The target is the sulfurtransferase DsrE from Pseudomonadota: MSLCFAILVTGQPYSDQSSQTALDFCKAIIERHHTIYRVFFFNDGVHCANRLITPPQDETSISKQWLTLQGSHNLDMVVCVSSALRRGIIDQKEAERYNLDSHNMSQGFSIGGLGQWVDACINADRIIRFGS

The starting nanobody, numbered sequentially along its chain: QVQLQESGGGLVQAGGSLRLSCAASGSIIRNNLVGWYRQAPGKQREFVAISWLGVIEYAGSVKGRFTISRDNAKNTVYLQMNSLEPEDTAVYYCNVIDPDNLYWGQGTQVTVSA

Predicted complex (target, then binder):
Amino acid sequence: MSLCFAILVTGQPYSDQSSQTALDFCKAIIERHHTIYRVFFFNDGVHCANRLITPPQDETSISKQWLTLQGSHNLDMVVCVSSALRRGIIDQKEAERYNLDSHNMSQGFSIGGLGQWVDACINADRIIRFGS
Amino acid sequence: QVQLQESGGGLVQAGGSLRLSCAASGSIIRNNLVGWYRQAPGKQREFVAISWLGVIEYAGSVKGRFTISRDNAKNTVYLQMNSLEPEDTAVYYCNVIDPDNLYWGQGTQVTVSA
């Protein structure tokens, strides 16, 4: 039986293992022929979309791992706009809106709101949270 | 099982105010996503307001007129509706999303007369 999942990521990457666990879970359920309705990044989880975070050598960036997964399986990866702006995670559109001279959000993520998380919860068979 | 019950609906003239309440039978309001949705006759249920962990979002049509709030001690969610318009006529539903479950209330009718 194929299940549809709504995935919530709230943990800060590199500060705890919840982001990496979310990545591993997503890979595992896709490998088992399940689907992901949406991955929603909220609170500290929005840092997963920061393309400027540079881990030590020999480590793969969390942002790049999400982008690889998004590209391979066309994931709908949504970053909470309020959580992102408050934490300095900004795409080009929001940077222009706030008259900022730079932006740091990875291209494979999109900005969205809590309504998109609720939509995923309504339409998915399972709701899974990674982080506190 | 936890149940949600809305109250405070009714008939009000345009320009008036109502305060909706959504009481939970269990302790599920603290730290969880709470929201209000509405459904007018013959239309799809639509988003009104959502609150979670310090983030609050409103539908464009109600922003500035409606305010969502919660009282964790009373296990209750509120929707203060000011400057009501006939277009606000609908059945209003509250919801709560905890880590594993989505809960809906039974709905309360709001009717705004011209």

All structures and binding effects described here come from computation, and none has been measured.

The first variant makes two changes in the nanobody's CDR2: S to N at position 51 and E to D at position 57. S51 has no stable contact with the target, while E57 lies against the target's G113 and L114 and hydrogen bonds to the L114 backbone. Predicted affinity is much lower than for the starting design, which remains the reference, the best design so far. The variant cannot be placed on the target with confidence. Aspartate is one carbon shorter than glutamate and may fall short of that backbone, though N51 could also be at fault.

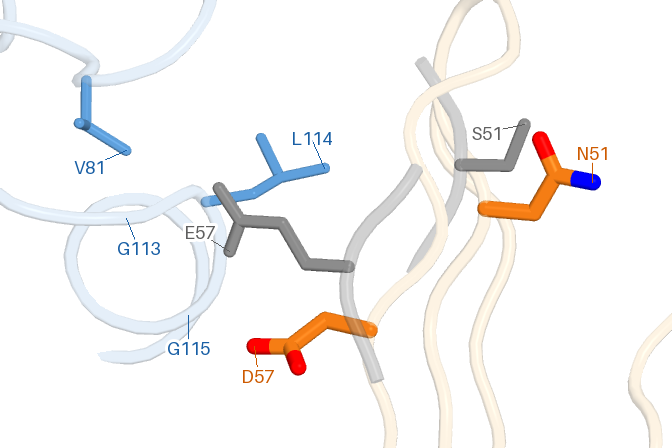
E to D at position 57 and S to N at position 51, with the old side chains in gray, the new ones in orange, and target residues V81, G113, L114 and G115 in blue. These views use one predicted model apiece and draw its polar contacts as dashes; the discussion ignores those that don't recur across predictions.

Also in CDR2, the next variant combines W to Q at position 52 with L to R at position 53. W52 sits in a hydrophobic patch formed by the target's L8, F42, L114 and W117, and L53 leans on F42. The pair is predicted to be very harmful and is dropped. No reliable pose emerges. Both changes bring polar groups to a greasy surface, a likely cost that cannot be divided between them.

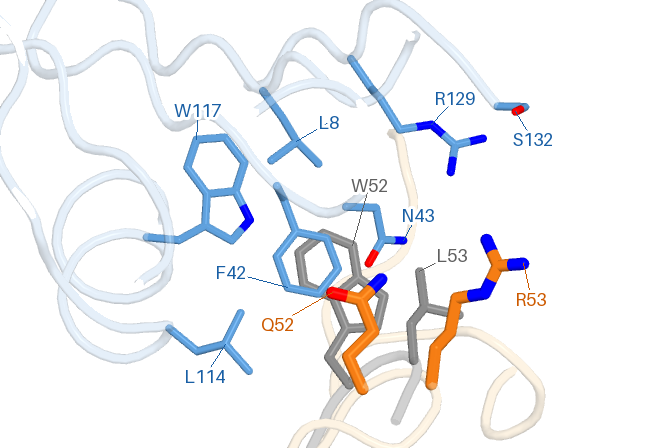
W to Q at position 52 and L to R at position 53, near target residues L8, F42, L114, W117 and R129.

In CDR3, D to T at position 98 replaces a residue with no lasting target contact. The change is predicted to be harmless but no real help, so the reference keeps D98. The threonine finds no partner either, which suggests that the interface depends little on this side chain or its charge.

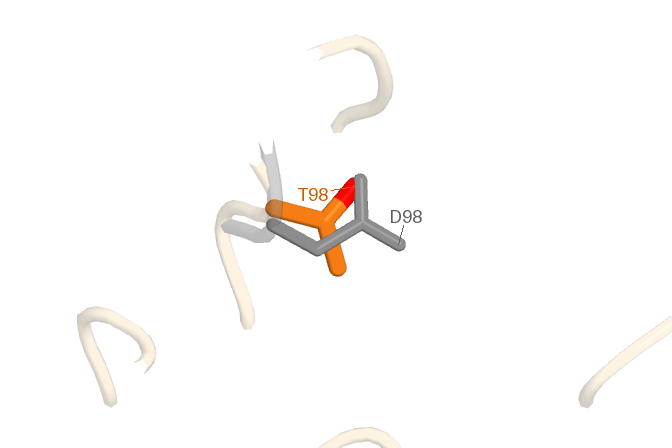
D to T at position 98, with no target residue near enough to be drawn.

Two loops change together with L to V at position 33, in CDR1, and P to L at position 99, in CDR3. L33 rests on the target's V118, and P99 on its R129. This is a far poorer predicted binder, and neither change is kept. Its position on the target is uncertain. Valine may be too short to reach V118, or leucine may sit badly beside R129.

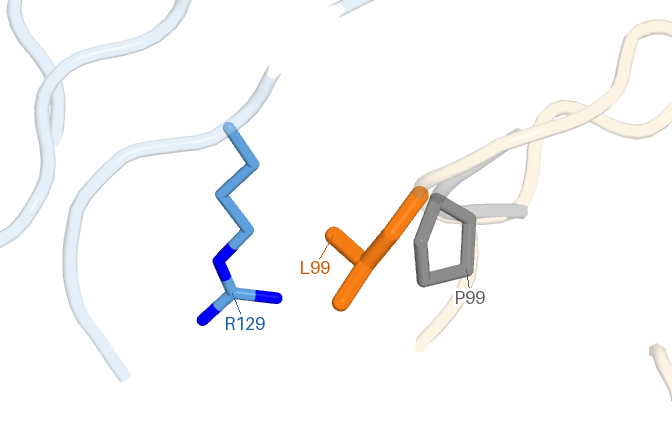
P to L at position 99, beside the target's R129.

I to V at position 97 trims one methyl group from a CDR3 residue that touches the target's V118 and C121. Predicted affinity is essentially unchanged, and I97 stays. The valine holds on to C121 but loses V118. That loss may be cheap because the nanobody's L33 and Y37 also cover V118.

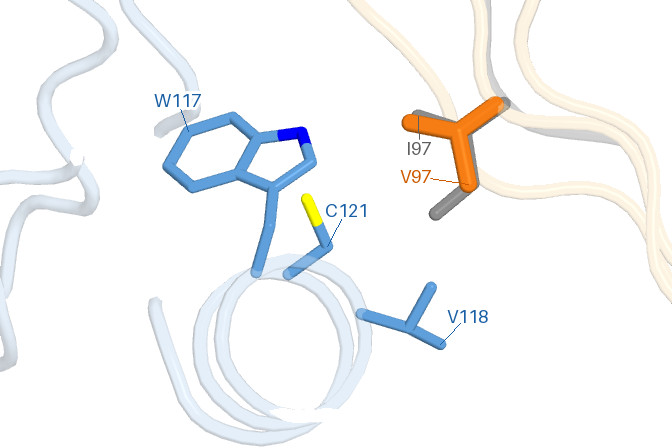
I to V at position 97, with target residues W117, V118 and C121.

Back in CDR2, a variant pairs I to N at position 50 with E to T at position 57. Both original residues contact the target's L114, I50 through nonpolar packing and E57 through packing and its hydrogen bond to the backbone. The prediction is for much weaker binding, so the reference stands. There is no trustworthy pose to inspect. Asparagine is a poor match for a leucine and threonine lacks glutamate's reach, so either could loosen the hold on L114.

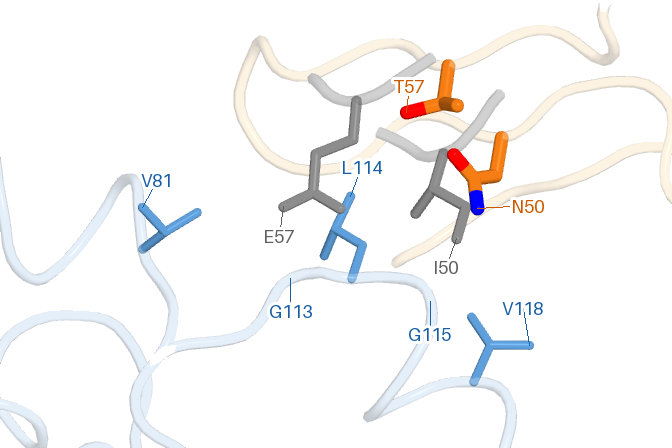
I to N at position 50 and E to T at position 57, around target residues G113, L114, G115 and V118.

L to S at position 33 alters only the CDR1 residue that lies on the target's V118. It is predicted to be very harmful and is set aside. The nanobody no longer settles into a clear binding position. A small, polar serine probably leaves a gap over V118. Since the earlier valine was also shorter than leucine, length may matter here along with hydrophobicity.

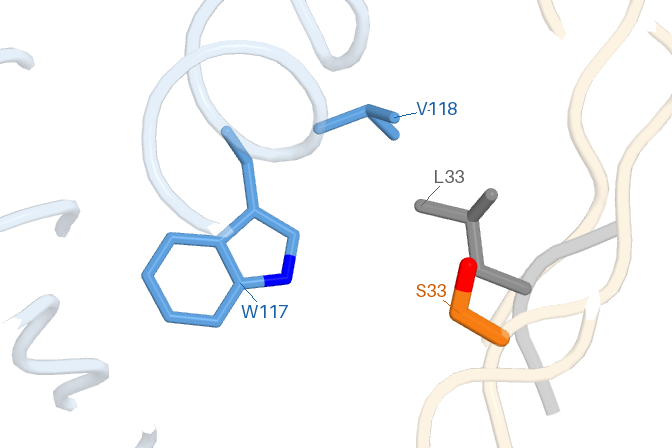
L to S at position 33, next to target residues W117 and V118.

With E to W at position 57, a large aromatic ring takes the place of the glutamate that meets the target's G113 and L114. The result is a much poorer predicted binder, and E57 is retained. Again the pose is unresolved, but this time position 57 alone is responsible. Tryptophan cannot accept a hydrogen bond as a carboxylate does, and it may crowd the site. A need for glutamate's particular length and chemistry would fit the aspartate and threonine variants too.

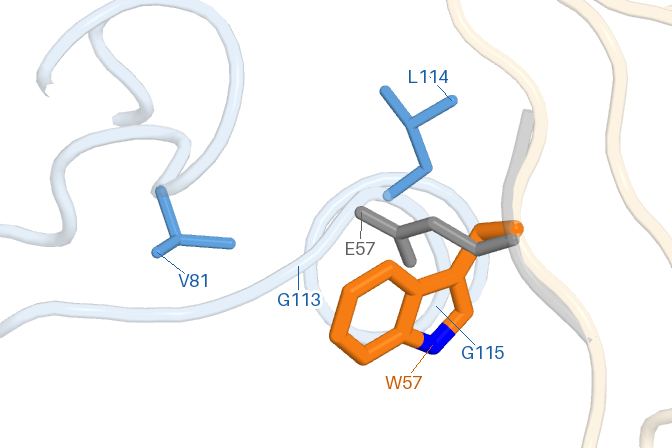
E to W at position 57, with the variant laid onto the earlier design's pose near target residues G113, L114 and G115.

L to F at position 102 enlarges a CDR3 residue that sits against I122 on a target helix. Predicted affinity falls, though less steeply than with the tryptophan, and the change is not kept. The modelled complex is too uncertain to give contacts. Both side chains are hydrophobic, so shape is the likelier issue: a flat, rigid ring may not fit where a branched leucine does.

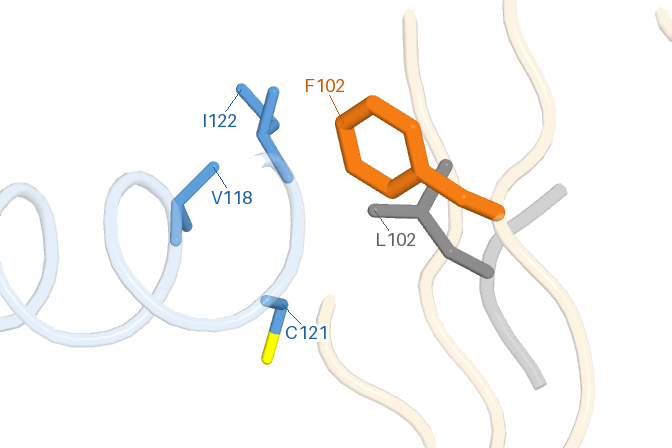
L to F at position 102, facing target residues V118, C121 and I122.

Another CDR3 variant combines P to R at position 99 with N to R at position 101. P99 lies against the target's R129, and N101 has no consistent contact. Together the changes are predicted to be very helpful, and this variant becomes the reference. R99 packs along R129 despite their shared positive charge, while R101 only grazes the target's I127. These contacts do not readily explain so large a gain. Arginines can stack on one another, and the new charges might offset the nanobody's nearby D98 and D100, but neither change can be credited separately.

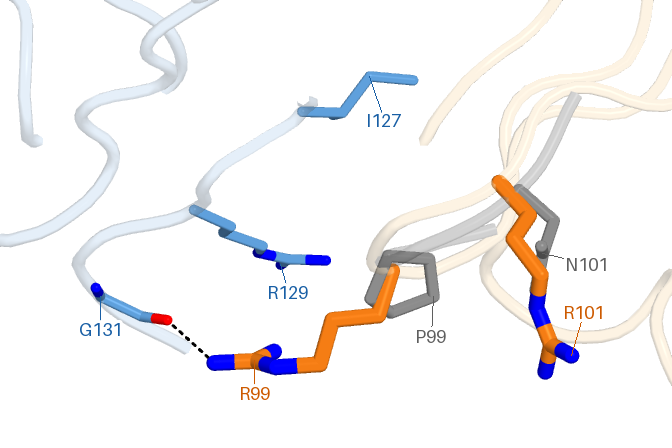
P to R at position 99 and N to R at position 101, with target residues I127, R129 and G131.

On this new reference, N to D at position 95 adds a negative charge at the base of CDR3, where N95 just brushes the target's V118. Predicted affinity drops sharply, so N95 stays. The aspartate makes the same faint contact, which leaves the drop unexplained by contacts alone. One possibility is that binding buries the charge near a nonpolar surface, stripping it of water without supplying a partner.

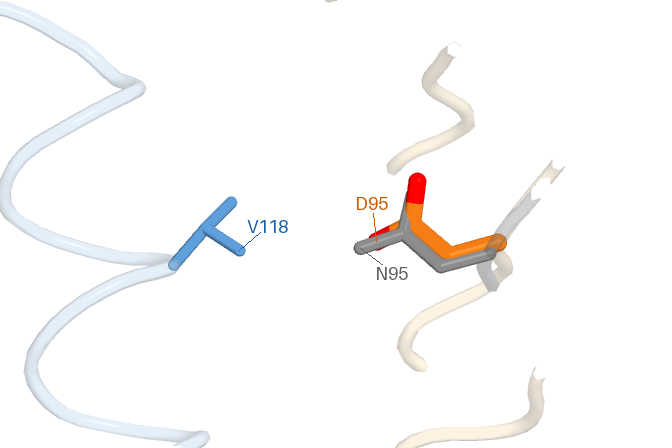
N to D at position 95, near the target's V118.

I to D at position 50 puts an acid in place of the CDR2 isoleucine that touches the target's L114. The variant is a poorer predicted binder and goes no further. D50 still lies on L114, the nanobody's L33 now touches that residue too, and the charge of R99 is no longer close to the target's R129. The likely cost is a carboxylate pressed against a leucine. A contact can survive while its chemistry gets worse.

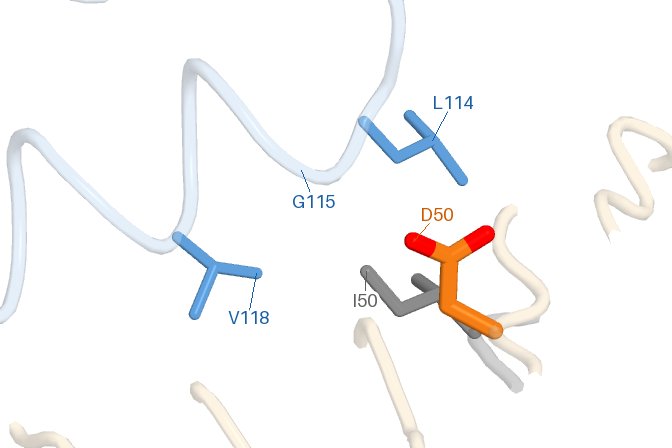
I to D at position 50, with target residues L114, G115 and V118.

The next variant has W to L at position 52 and I to S at position 97. In the reference, W52 covers the target's L8, F42, L114 and W117, and I97 meets V118 and C121. This combination is predicted to be very harmful and is discarded. L52 reaches only F42 and L114, and S97 barely skims C121 and I127. Elsewhere, backbone hydrogen bonds appear from the nanobody's N31 to the target's R129 and from its L53 to the target's N43, while its V55 leaves S82. The new bonds apparently cannot make up for thinner hydrophobic packing at the two changed sites.

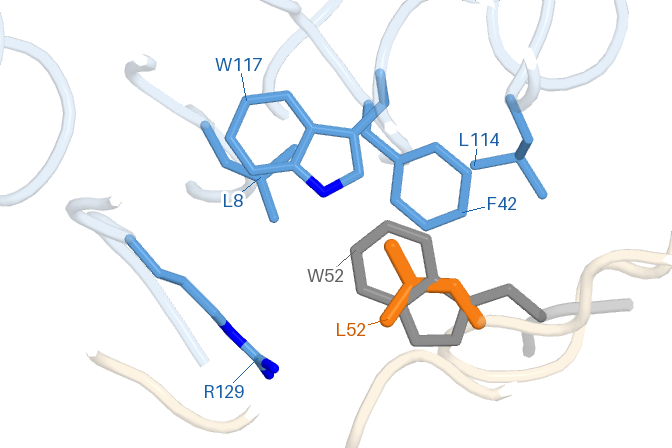
W to L at position 52, among target residues L8, F42, L114, W117 and R129.

I to S at position 50 comes together with R to P at position 101. I50 packs against the target's L114, whereas R101 is only in light contact with I127. Binding is predicted to be far weaker, and the reference is unchanged. No dependable pose is found. Serine is another polar substitute at position 50, like asparagine and aspartate before it, but the proline could also distort CDR3 or remove a useful charge.

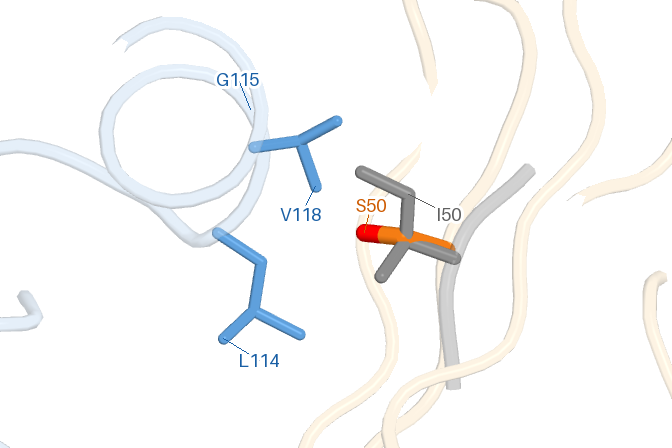
I to S at position 50, near target residues L114, G115 and V118.

A further CDR2 variant joins W to Y at position 52 with V to Q at position 55. W52 occupies the hydrophobic patch around the target's F42, and V55 touches F42, S82 and L114. Predicted affinity is lower, so both changes are left behind. Y52 packs against L8, F42 and L114 and hydrogen bonds to R129. Q55 keeps F42 and hydrogen bonds to S82, but loses L114. Polar groups give up bonds to water when they enter an interface, so these new bonds may not repay the lost nonpolar contact.

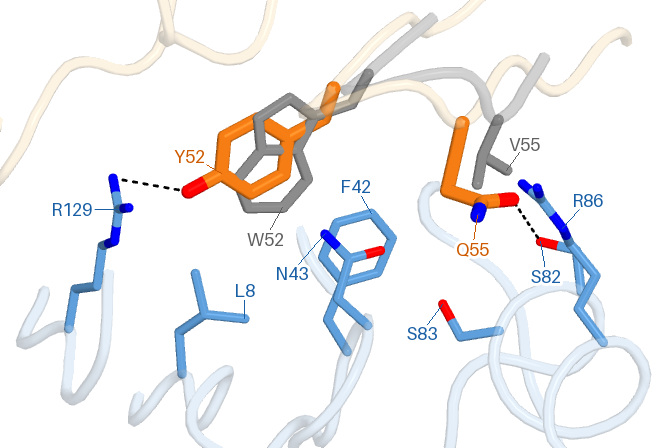
W to Y at position 52 and V to Q at position 55, with target residues L8, F42, S82 and R129.

V to T at position 55 swaps a methyl for a hydroxyl on the residue that meets the target's F42, S82 and L114. The swap is predicted to be harmful, and V55 remains. Threonine still touches F42 and L114 but no longer S82. Because the two side chains are nearly the same shape, polarity is the probable cause, which would also fit the glutamine variant.

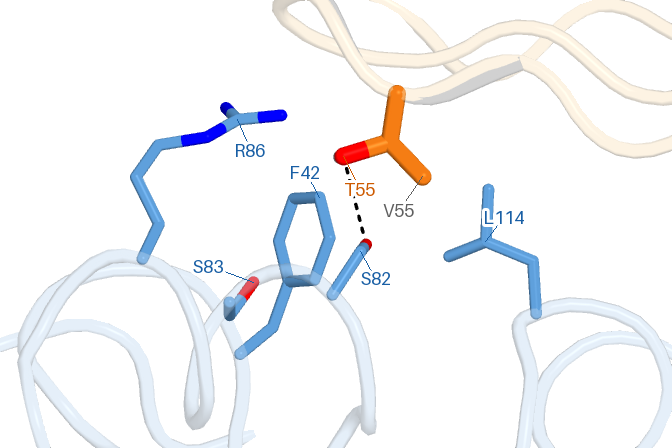
V to T at position 55, beside target residues F42, S82 and L114.

D to T at position 100 removes a negative charge from a CDR3 residue that only grazes the target's I127. This is a better predicted binder, and it takes over as the reference. T100 touches I127 just as lightly, so no new contact accounts for the gain. A neutral side chain may simply be easier to hold near an isoleucine.

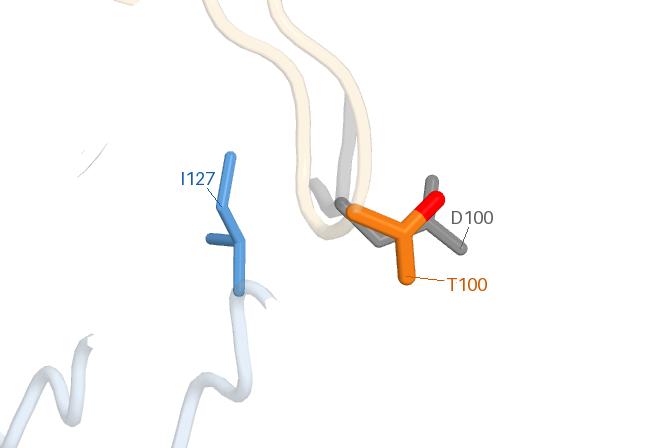
D to T at position 100, next to the target's I127.

W to F at position 52 puts a smaller ring where the tryptophan, in the current reference, contacts the target's L8, F42 and L114. The change is predicted to be helpful and is carried forward. F52 keeps those partners and adds R129. The nanobody's N31 backbone and its N32 now hydrogen bond to R129, its L53 backbone bonds to the target's N43, and its V55 comes away from S82. A smaller side chain may let the loops settle closer. The leucine variant gained the same backbone bonds yet lost L8, so the advantage of phenylalanine may lie in making room while still covering the patch.

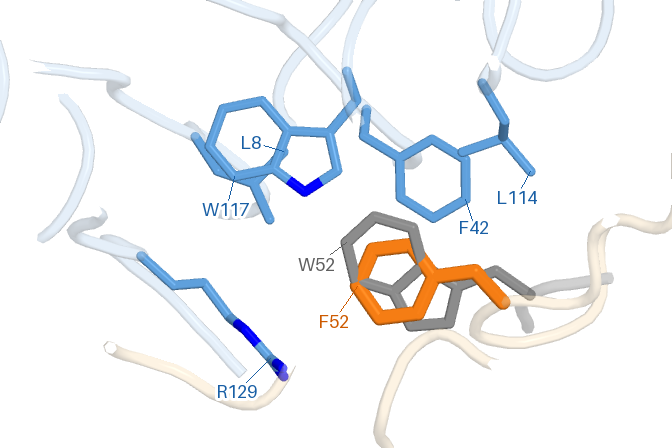
W to F at position 52, among target residues L8, F42, L114, W117 and R129.

The best design overall therefore carries W to F at position 52, P to R at position 99, D to T at position 100 and N to R at position 101. It is a far better predicted binder than the start, with a confidently modelled interface in which R99 also hydrogen bonds to the backbone of the target's R129 and G131.

Its sequence is: QVQLQESGGGLVQAGGSLRLSCAASGSIIRNNLVGWYRQAPGKQREFVAISFLGVIEYAGSVKGRFTISRDNAKNTVYLQMNSLEPEDTAVYYCNVIDRTRLYWGQGTQVTVSA

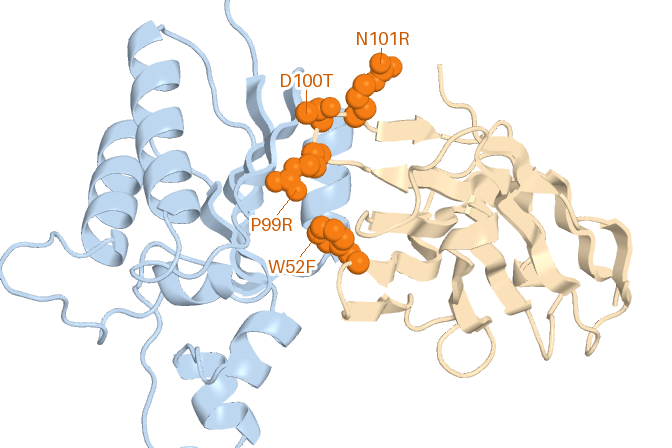
The whole final complex, with the target in pale blue, the nanobody in pale orange and the side chains that differ from the start as orange spheres.

Against this target, the predictions favor well-fitted hydrophobic side chains over two surfaces. For the target's L8, F42 and L114, that means phenylalanine at nanobody position 52, supported by nonpolar I50, L53 and V55. For the target's V118, C121 and I122, it means leucine at 33 and 102 and isoleucine or valine at 97, alongside the untested framework residues Y37 and W104. Among polar contacts, the predictions favor glutamate at 57 to reach the L114 backbone. Near the target's I127 and R129, they favor the arginines at 99 and 101 as a pair, with a neutral threonine at 100.

The changes predicted to weaken binding show what to avoid: polar residues at 33, 50 and 55, aromatic rings at 57 and 102, and a negative charge at 95. Extra hydrogen bonds appear worthwhile only when the hydrophobic core of the interface stays covered.